# Antibody substitutions against human connector enhancer of kinase suppressor of ras 1

Target sequence: GSSGSSGMEPVETWTPGKVATWLRGLDDSLQDYPFEDWQLPGKNLLQLCPQSLEALAVRSLGHQELILGGVEQLQALSSRLQTENSGPSSG

Starting antibody Fv, with heavy (H:) and light (L:) chains each numbered sequentially: VH: QVQLQQSGPGLVKPSQTLSLTCAISGDSISSDGVYWNWIRQSPSRGLEWLGRIFYLFDWLNDYALSVKSRITINPDTSKNQFSLQLNSVTPEDTAVYYCARSTPGLDSGPVIWGQGTLVTVSS VL: DIQMTQSPSSLSASVGDRVTITCRASQTISSYLAWYQQKPGKAPKLLIYAASTLQSGVPSRFSGSGSGTDFTLTISSLQPEDFATYYCQQYYSGLTFGQGTKVEIK

The predicted pose of the binder on its target:
């Protein structure tokens, strides 16, 4: 895959459609979940936890781990981008 | 036991706004992942889902494409109720309107329906 | 929106008959399909969800099958209380109902 094709927009601004597309790309075992029906914007994607996934009927521990692991990677990428943009060095 | 009690006027003039309320007992409107739906039924069009709201960190909504430009569903957490507003009604909006509680997922339990409210759109 | 097409629109049957109603979705809905029974003046009553899972309290003569786009409700031996209108309903994306099948006494 091309390294230059990744989105750079803040996850917090993602539309529900973008979130659903991202969830669809995580793992084939998740393909039967109706992610488009969740209507979950990016700010709420970042808040997912085991309890909220249970509420969305994601009850398999393995599936929860796949989704939450993906969210953790997004949070780590977001932190790295913020650090690079902010520039931590001072005089 | 979860029960849904509907209220609102049964007659609305064309071009006005149809307005209904559904009061919830035995559950909280803010329960995570519980869908609060409006559905209507007419002889000519059958059963028609209009939309729903639910709480997951924030209030979220999903509206049927056929009414998306005219519909609003709002929670009233202080009264444990939710409402339907359907703007610019025509006689084609005449139907029995139901509120309904459902949950997501393949293994959804029973949908719980309100008693139904006939709304007639007529001059 | 996902459209649901039900067949037939109506049928006449006798007590004891096997009755089959079909439902087709305009796109795959996996197994996110429910069947409802409705009698005049009443809200619809859930019979089957997840395409084939019988709701608690529903008689075993009702069964459902299918996945993807094609689904079937079967009543193995029709009873007098089964004369009603039956609806399929998808719940994969939004909720969409079929137009209904009226089952009448012959």
């Amino acid at each position: 895959g091309s390294s230059g094709s990744s989105g750079m927009e803040p996850v917090e601004t993602w539309t529900p459609g973008k979130v659903a597309t991202w969830l669809r790309g995580l793992d084939d075992s998740l393909q039967d979940y109706p992610f488009e029906d969740w209507q979950l914007p990016g700010k709420n994607l970042l808040q997912l936890c085991p309890q909220s996934l249970e509420a969305l009927a994601v009850r398999s521990l393995g599936h929860q781990e796949l989704i939450l692991g993906g969210v953790e990677q997004l949070q780590a990428l977001s932190s790295r981008l913020q650090t690079e943009n902010s520039g931590p060095s001072s005089g | 036991q979860v029960q849904l009690q509907q209220s609102g006027p049964g007659l609305v003039k064309p071009s006005q706004t149809l307005s209904l309320t559904c009061a919830i007992s035995g559950d909280s409107i803010s329960s995570d992942g519980v869908y609060w739906n409006w559905i209507r039924q007419s002889p000519s069009r059958g059963l028609e889902w209009l939309g729903r709201i639910f709480y997951l960190f924030d209030w979220l909504n999903d509206y049927a494409l056929s009414v998306k430009s005219r519909i609003t569903i709002n929670p009233d957490t202080s009264k444990n109720q939710f409402s339907l507003q359907l703007n610019s009604v025509t006689p084609e909006d005449t139907a029995v309107y139901y509120c309904a509680r459902s949950t997501p997922g393949l293994d959804s339990g029973p949908v719980i329906w309100g008693q139904g409210t006939l709304v007639t759109v007529s001059s | 929106d996902i459209q649901m097409t039900q067949s037939p629109s109506s049928l006449s049957a006798s007590v004891g008959d096997r009755v089959t109603i079909t439902c087709r979705a305009s796109q795959t809905i996996s197994s996110y399909l429910a069947w409802y029974q409705q009698k005049p003046g009443k809200a619809p009553k859930l019979l089957i969800y997840a395409a084939s899972t019988l709701q608690s309290g529903v008689p075993s003569r009702f069964s459902g099958s299918g996945s993807g786009t094609d689904f079937t409700l079967t009543i193995s031996s029709l009873q007098p209380e089964d004369f009603a209108t039956y609806y399929c309903q998808q719940y994969y994306s939004g909720l969409t109902f079929g137009q209904g099948t009226k089952v009448e006494i012959k």

However plausible they look, the structures and binding effects described here are predictions, not measurements.

## CDR-H1, CDR-H2 and CDR-L3

The first variant combines H:aspartate 32 to asparagine with H:glycine 33 to asparagine, and is predicted to lose much of its affinity. Both original CDR-H1 residues only graze target Ala55, yet the variant has no reliable pose. Contacts this faint do not explain the loss, though the charge or the glycine's flexibility may matter.

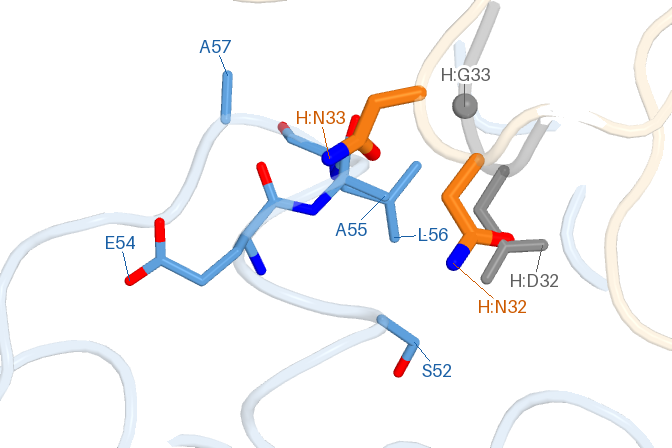
H:Asp32 and H:Gly33 to asparagine near target Ala55 and Leu56, with old side chains gray, new ones orange and target residues blue. Dashes in these pictures mark polar contacts in a single prediction; the text counts only contacts that most of the models share.

Next come H:tyrosine 35 to asparagine and L:tyrosine 92 to asparagine, and predicted affinity falls far below the running best, still the starting design. H:Tyr35 only brushes target Asp37, while L:Tyr92 in CDR-L3 hydrogen-bonds to target Arg24 and rests on Pro34. No dependable pose emerges. Lost aromatic surface is a plausible cause, but neither substitution can be blamed individually.

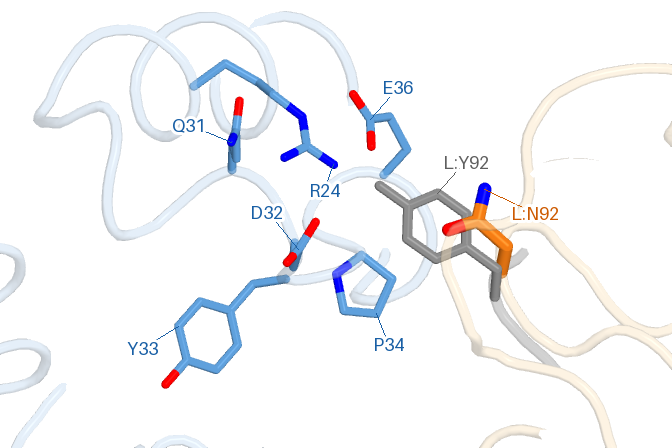
L:Tyr92 to asparagine, with target Arg24, Tyr33 and Pro34.

With H:phenylalanine 57 to glycine, the modelled grip neither tightens nor loosens appreciably. This CDR-H2 ring lies against target Asn44, Gln47, Leu48 and Ser52, whereas glycine makes no lasting contact. The antibody shifts, and H:Asp32 now meets target Thr21. The new pose may compensate for the missing ring, and the starting design stays.

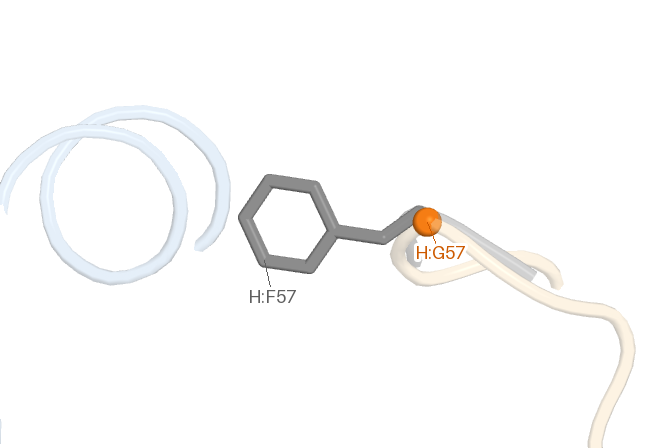
H:Phe57 to glycine, with the old binder laid onto the new pose.

The L:tyrosine 92 to tryptophan variant is predicted to be a far stronger binder than the running best. It gives up the hydrogen bond to target Arg24, but its larger ring covers target Asp32 and Tyr33 as well as Pro34. Broad packing on this loop seems worth more than the hydroxyl's bond. This variant becomes the running best.

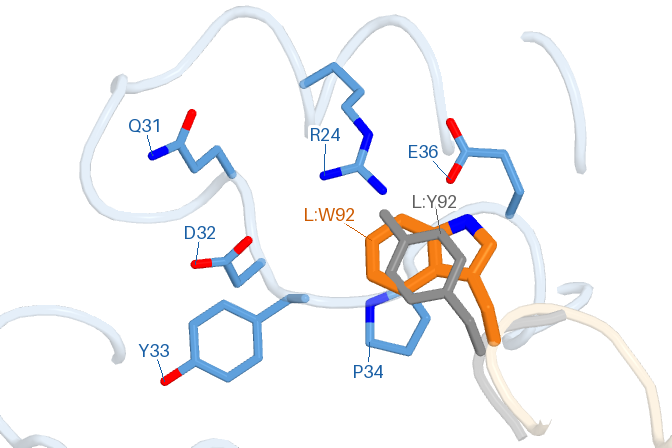
L:Tyr92 to tryptophan, with target Arg24, Asp32, Tyr33 and Pro34.

## CDR-H3 and the edges of the interface

The variant pairing H:serine 102 to isoleucine with L:serine 30 to asparagine shows better predicted binding. Position H:102, in CDR-H3, has no persistent target contact before or after, and either residue at L:30, in CDR-L1, hydrogen-bonds to target Asp32. Elsewhere, the H:Leu56 backbone gains a hydrogen bond to target Asn44, hinting at an indirect effect. Both substitutions are carried forward.

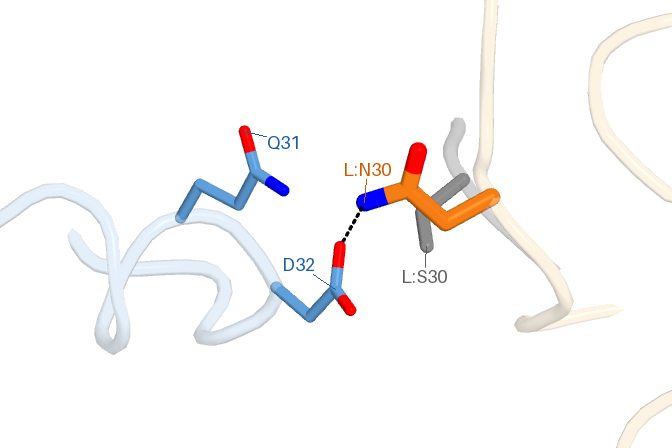
L:Ser30 to asparagine, with target Gln31 and Asp32.

Here H:aspartate 32 to leucine is examined together with H:serine 108 to aspartate, and computed binding is diminished. H:Asp32 skims target Gln51 and Ala55, while leucine settles against Gln51. H:Asp108 forms a salt bridge with target Arg59, where serine had no steady partner. However, the bond from H:Leu56 to target Asn44 disappears, and the added contacts evidently do not cover the pair's cost.

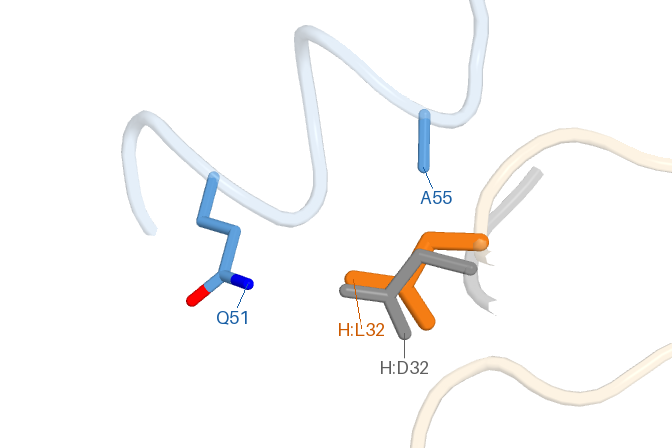
H:Asp32 to leucine, with target Gln51 and Ala55.

The L:serine 93 to aspartate variant is expected to lose affinity heavily. This CDR-L3 serine lightly touches target Asp37, and the variant cannot be placed with confidence. A carboxylate beside target Glu36 and Asp37 would probably be repelled.

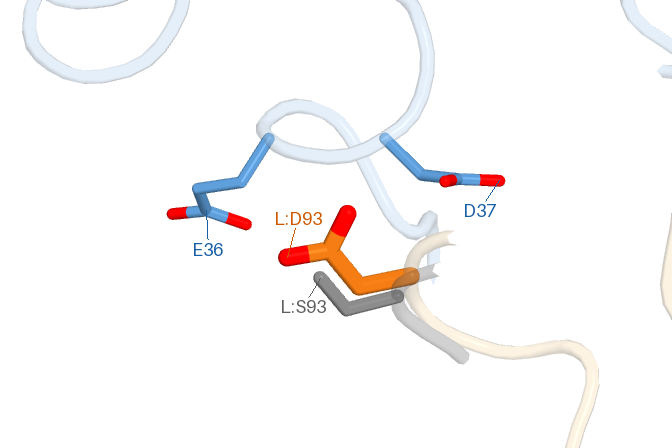
L:Ser93 to aspartate, with target Glu36 and Asp37.

## CDR-H2 and neighbouring CDR-H1

For H:phenylalanine 57 to arginine plus H:leucine 60 to alanine, predicted affinity drops far below the running best. The ring had covered target Gln47, Leu48 and Ser52, and the leucine had leaned on target Pro41. No convincing pose remains. Removing nonpolar packing while adding positive charge near target Lys43 could both hurt.

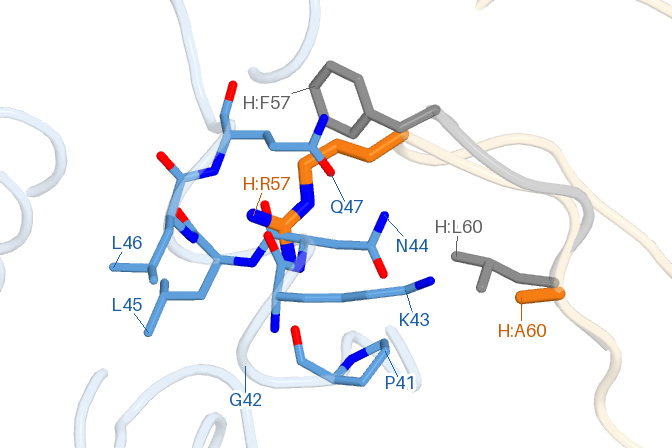
H:Phe57 to arginine and H:Leu60 to alanine, with target Pro41, Lys43, Asn44 and Gln47.

With H:phenylalanine 54 to leucine and H:leucine 56 to arginine, the modelled grip loosens sharply. H:Phe54 only grazes target Trp38, but H:Leu56 nestles against target Ser52 and Leu56 while its backbone bonds to Asn44. The variant's pose is uncertain. Arginine on this partly hydrophobic patch is a likely suspect, although it is not tested alone.

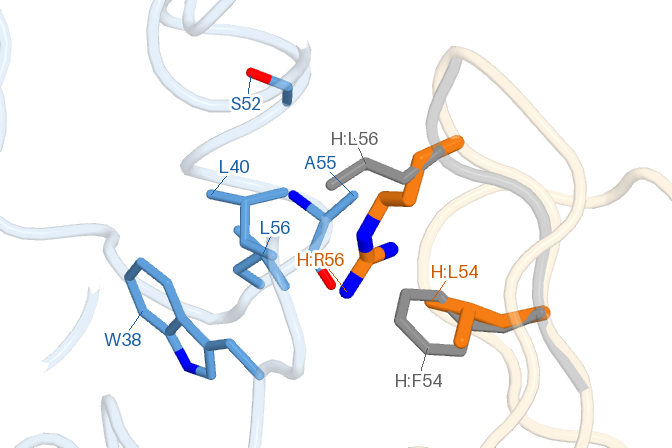
H:Phe54 to leucine and H:Leu56 to arginine, with target Trp38, Ser52 and Leu56.

On its own, H:aspartate 32 to leucine makes a far weaker predicted binder than the running best. The aspartate's slight contact with target Gln51 and Ala55 cannot explain why no reliable pose survives. Since the same substitution costs less alongside H:Asp108, that residue's salt bridge may have softened the damage.

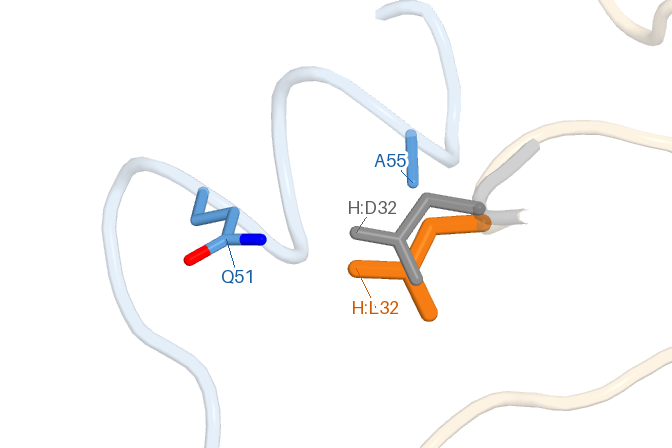
H:Asp32 to leucine alone, with target Gln51 and Ala55.

The H:phenylalanine 54 to arginine variant shows better computed binding. Where the ring merely brushed target Trp38, arginine hydrogen-bonds to its backbone. H:Leu60 now lies against target Gln39, and framework H:Asp62 trades packing for a hydrogen bond with that glutamine, although H:Leu56 loses its bond to target Asn44. A long, positive donor plausibly suits a backbone carbonyl next to acidic target Asp37. This is the new running best.

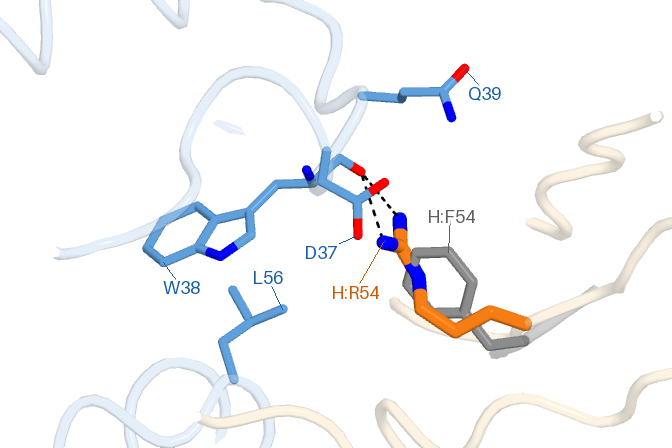
H:Phe54 to arginine, with target Asp37, Trp38 and Gln39.

When H:threonine replaces phenylalanine at position 57, predicted binding is greatly diminished. The ring spans target Asn44, Gln47, Leu48 and Ser52, and the variant finds no trustworthy pose. Threonine is probably too short to cover this surface, and no alternative arrangement appears as it did with glycine.

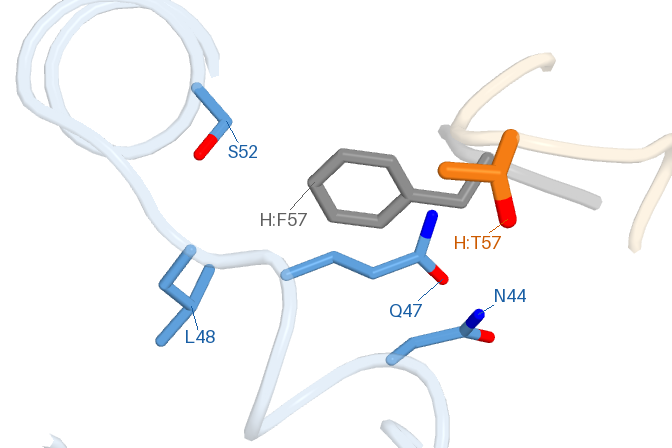
H:Phe57 to threonine, with target Asn44, Gln47, Leu48 and Ser52.

## CDR-L1

The L:tyrosine 32 to leucine variant loses affinity in the prediction. Leucine still rests on target Pro34 but cannot make tyrosine's hydrogen bond to the target Asp32 backbone. Across the interface, H:Phe57 picks up target Leu40 while H:Pro104 leaves target Leu56. Packing alone appears insufficient at L:32, so tyrosine stays.

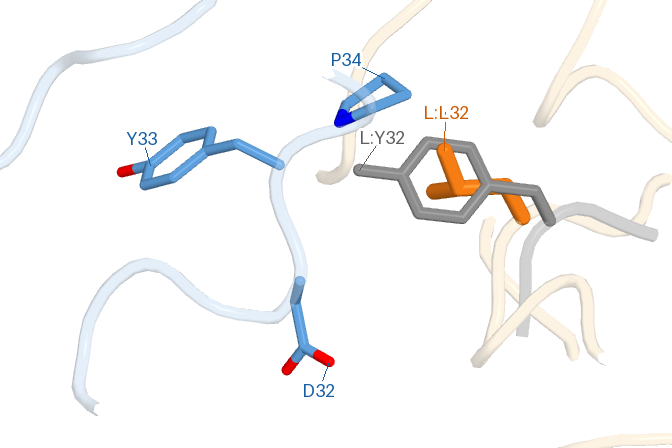
L:Tyr32 to leucine, with target Asp32, Tyr33 and Pro34.

Reverting L:asparagine 30 to serine leaves predicted affinity about level with the running best. Either side chain hydrogen-bonds to target Asp32, and asparagine is retained. This suggests that H:Ile102 supplied the earlier paired gain, perhaps by shaping CDR-H3, though the reversion is made with H:Arg54 already present.

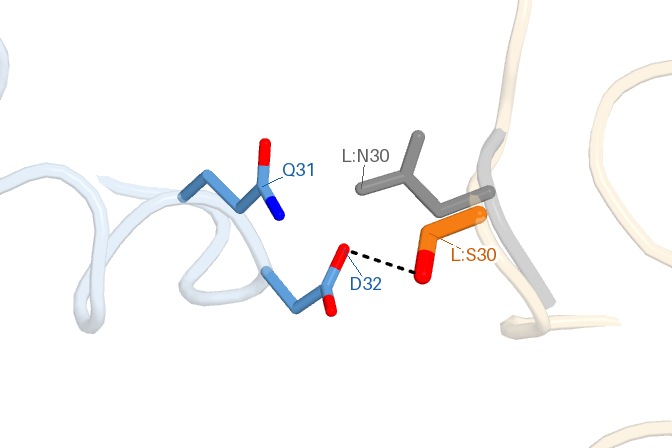
L:Asn30 to serine, with target Gln31 and Asp32.

## CDR-H2 and the surface around target Leu48

With H:phenylalanine 57 to glutamate, the modelled grip loosens greatly. The ring's contacts with target Asn44, Gln47, Leu48 and Ser52 give way to an uncertain pose. These residues are uncharged, so a carboxylate would probably pay for shedding water without gaining a salt bridge among them.

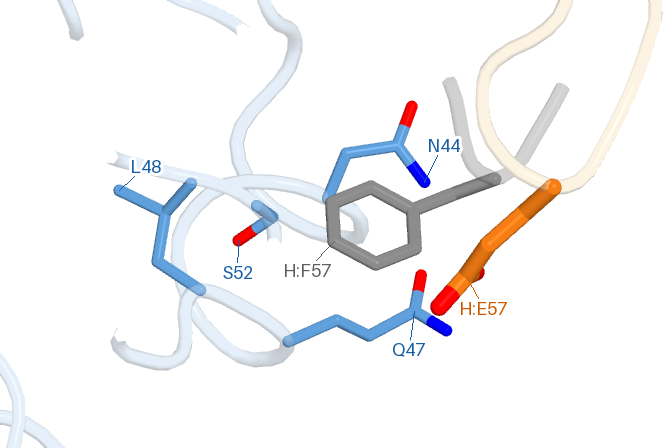
H:Phe57 to glutamate, with target Asn44, Gln47, Leu48 and Ser52.

The variant joining H:phenylalanine 57 to asparagine with H:proline 104 to threonine is predicted to be a far weaker binder than the running best. It removes the same ring and the CDR-H3 proline that sits on target Leu56, leaving no credible pose. The result fits the other polar replacements at H:57, but the proline's share is unknown.

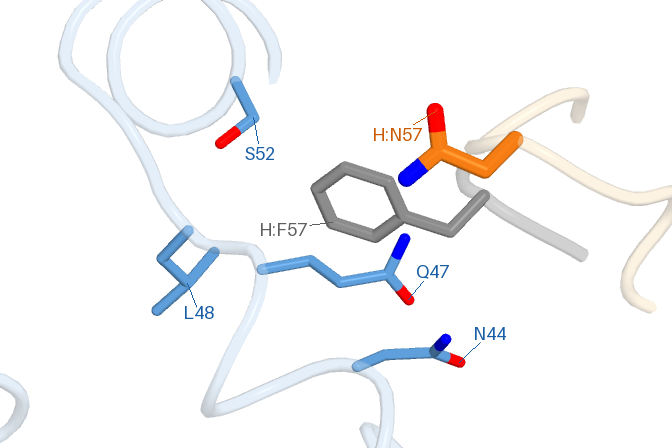
H:Phe57 to asparagine, with target Asn44, Gln47, Leu48 and Ser52.

## The whole interface

The best design overall carries H:Arg54, H:Ile102, L:Asn30 and L:Trp92. It has a confidently modelled interface and is predicted to bind far better than the start.

Final sequence: VH: QVQLQQSGPGLVKPSQTLSLTCAISGDSISSDGVYWNWIRQSPSRGLEWLGRIRYLFDWLNDYALSVKSRITINPDTSKNQFSLQLNSVTPEDTAVYYCARITPGLDSGPVIWGQGTLVTVSS VL: DIQMTQSPSSLSASVGDRVTITCRASQTINSYLAWYQQKPGKAPKLLIYAASTLQSGVPSRFSGSGSGTDFTLTISSLQPEDFATYYCQQYWSGLTFGQGTKVEIK

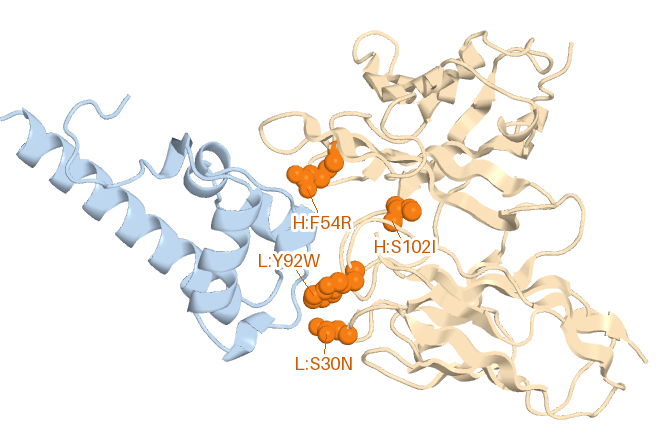
The final complex, with the target pale blue, the binder pale orange and side chains that differ from the start as orange spheres.

On the target loop from Asp32 to Pro34, the predictions favor aromatic cover with well-placed donors: tryptophan at L:92, tyrosine at L:32, and either serine or asparagine at L:30.

Around target Asp37 and Trp38, they favor positive side chains and hydrogen-bond donors. H:Arg52 forms a salt bridge with Asp37, the L:Gly94 backbone bonds to it, and H:Arg54 reaches the Trp38 backbone. Nearby, acidic H:Asp58 pairs with target Lys43 and Asn44, while H:Leu60 and H:Asp62 meet target Gln39.

From target Asn44 to Leu56, the preferred side chains are nonpolar: H:Phe57, H:Leu56 and H:Pro104, though the last two are only changed in pairs. Isoleucine at H:102 seems to help without steady contact.

The predictions argue against aspartate at L:93, leucine at L:32, and polar or charged residues at H:57, where only glycine is tolerated, with a shifted pose. They also favor keeping H:Asp32, since every variant that replaces it fares worse despite its faint contacts.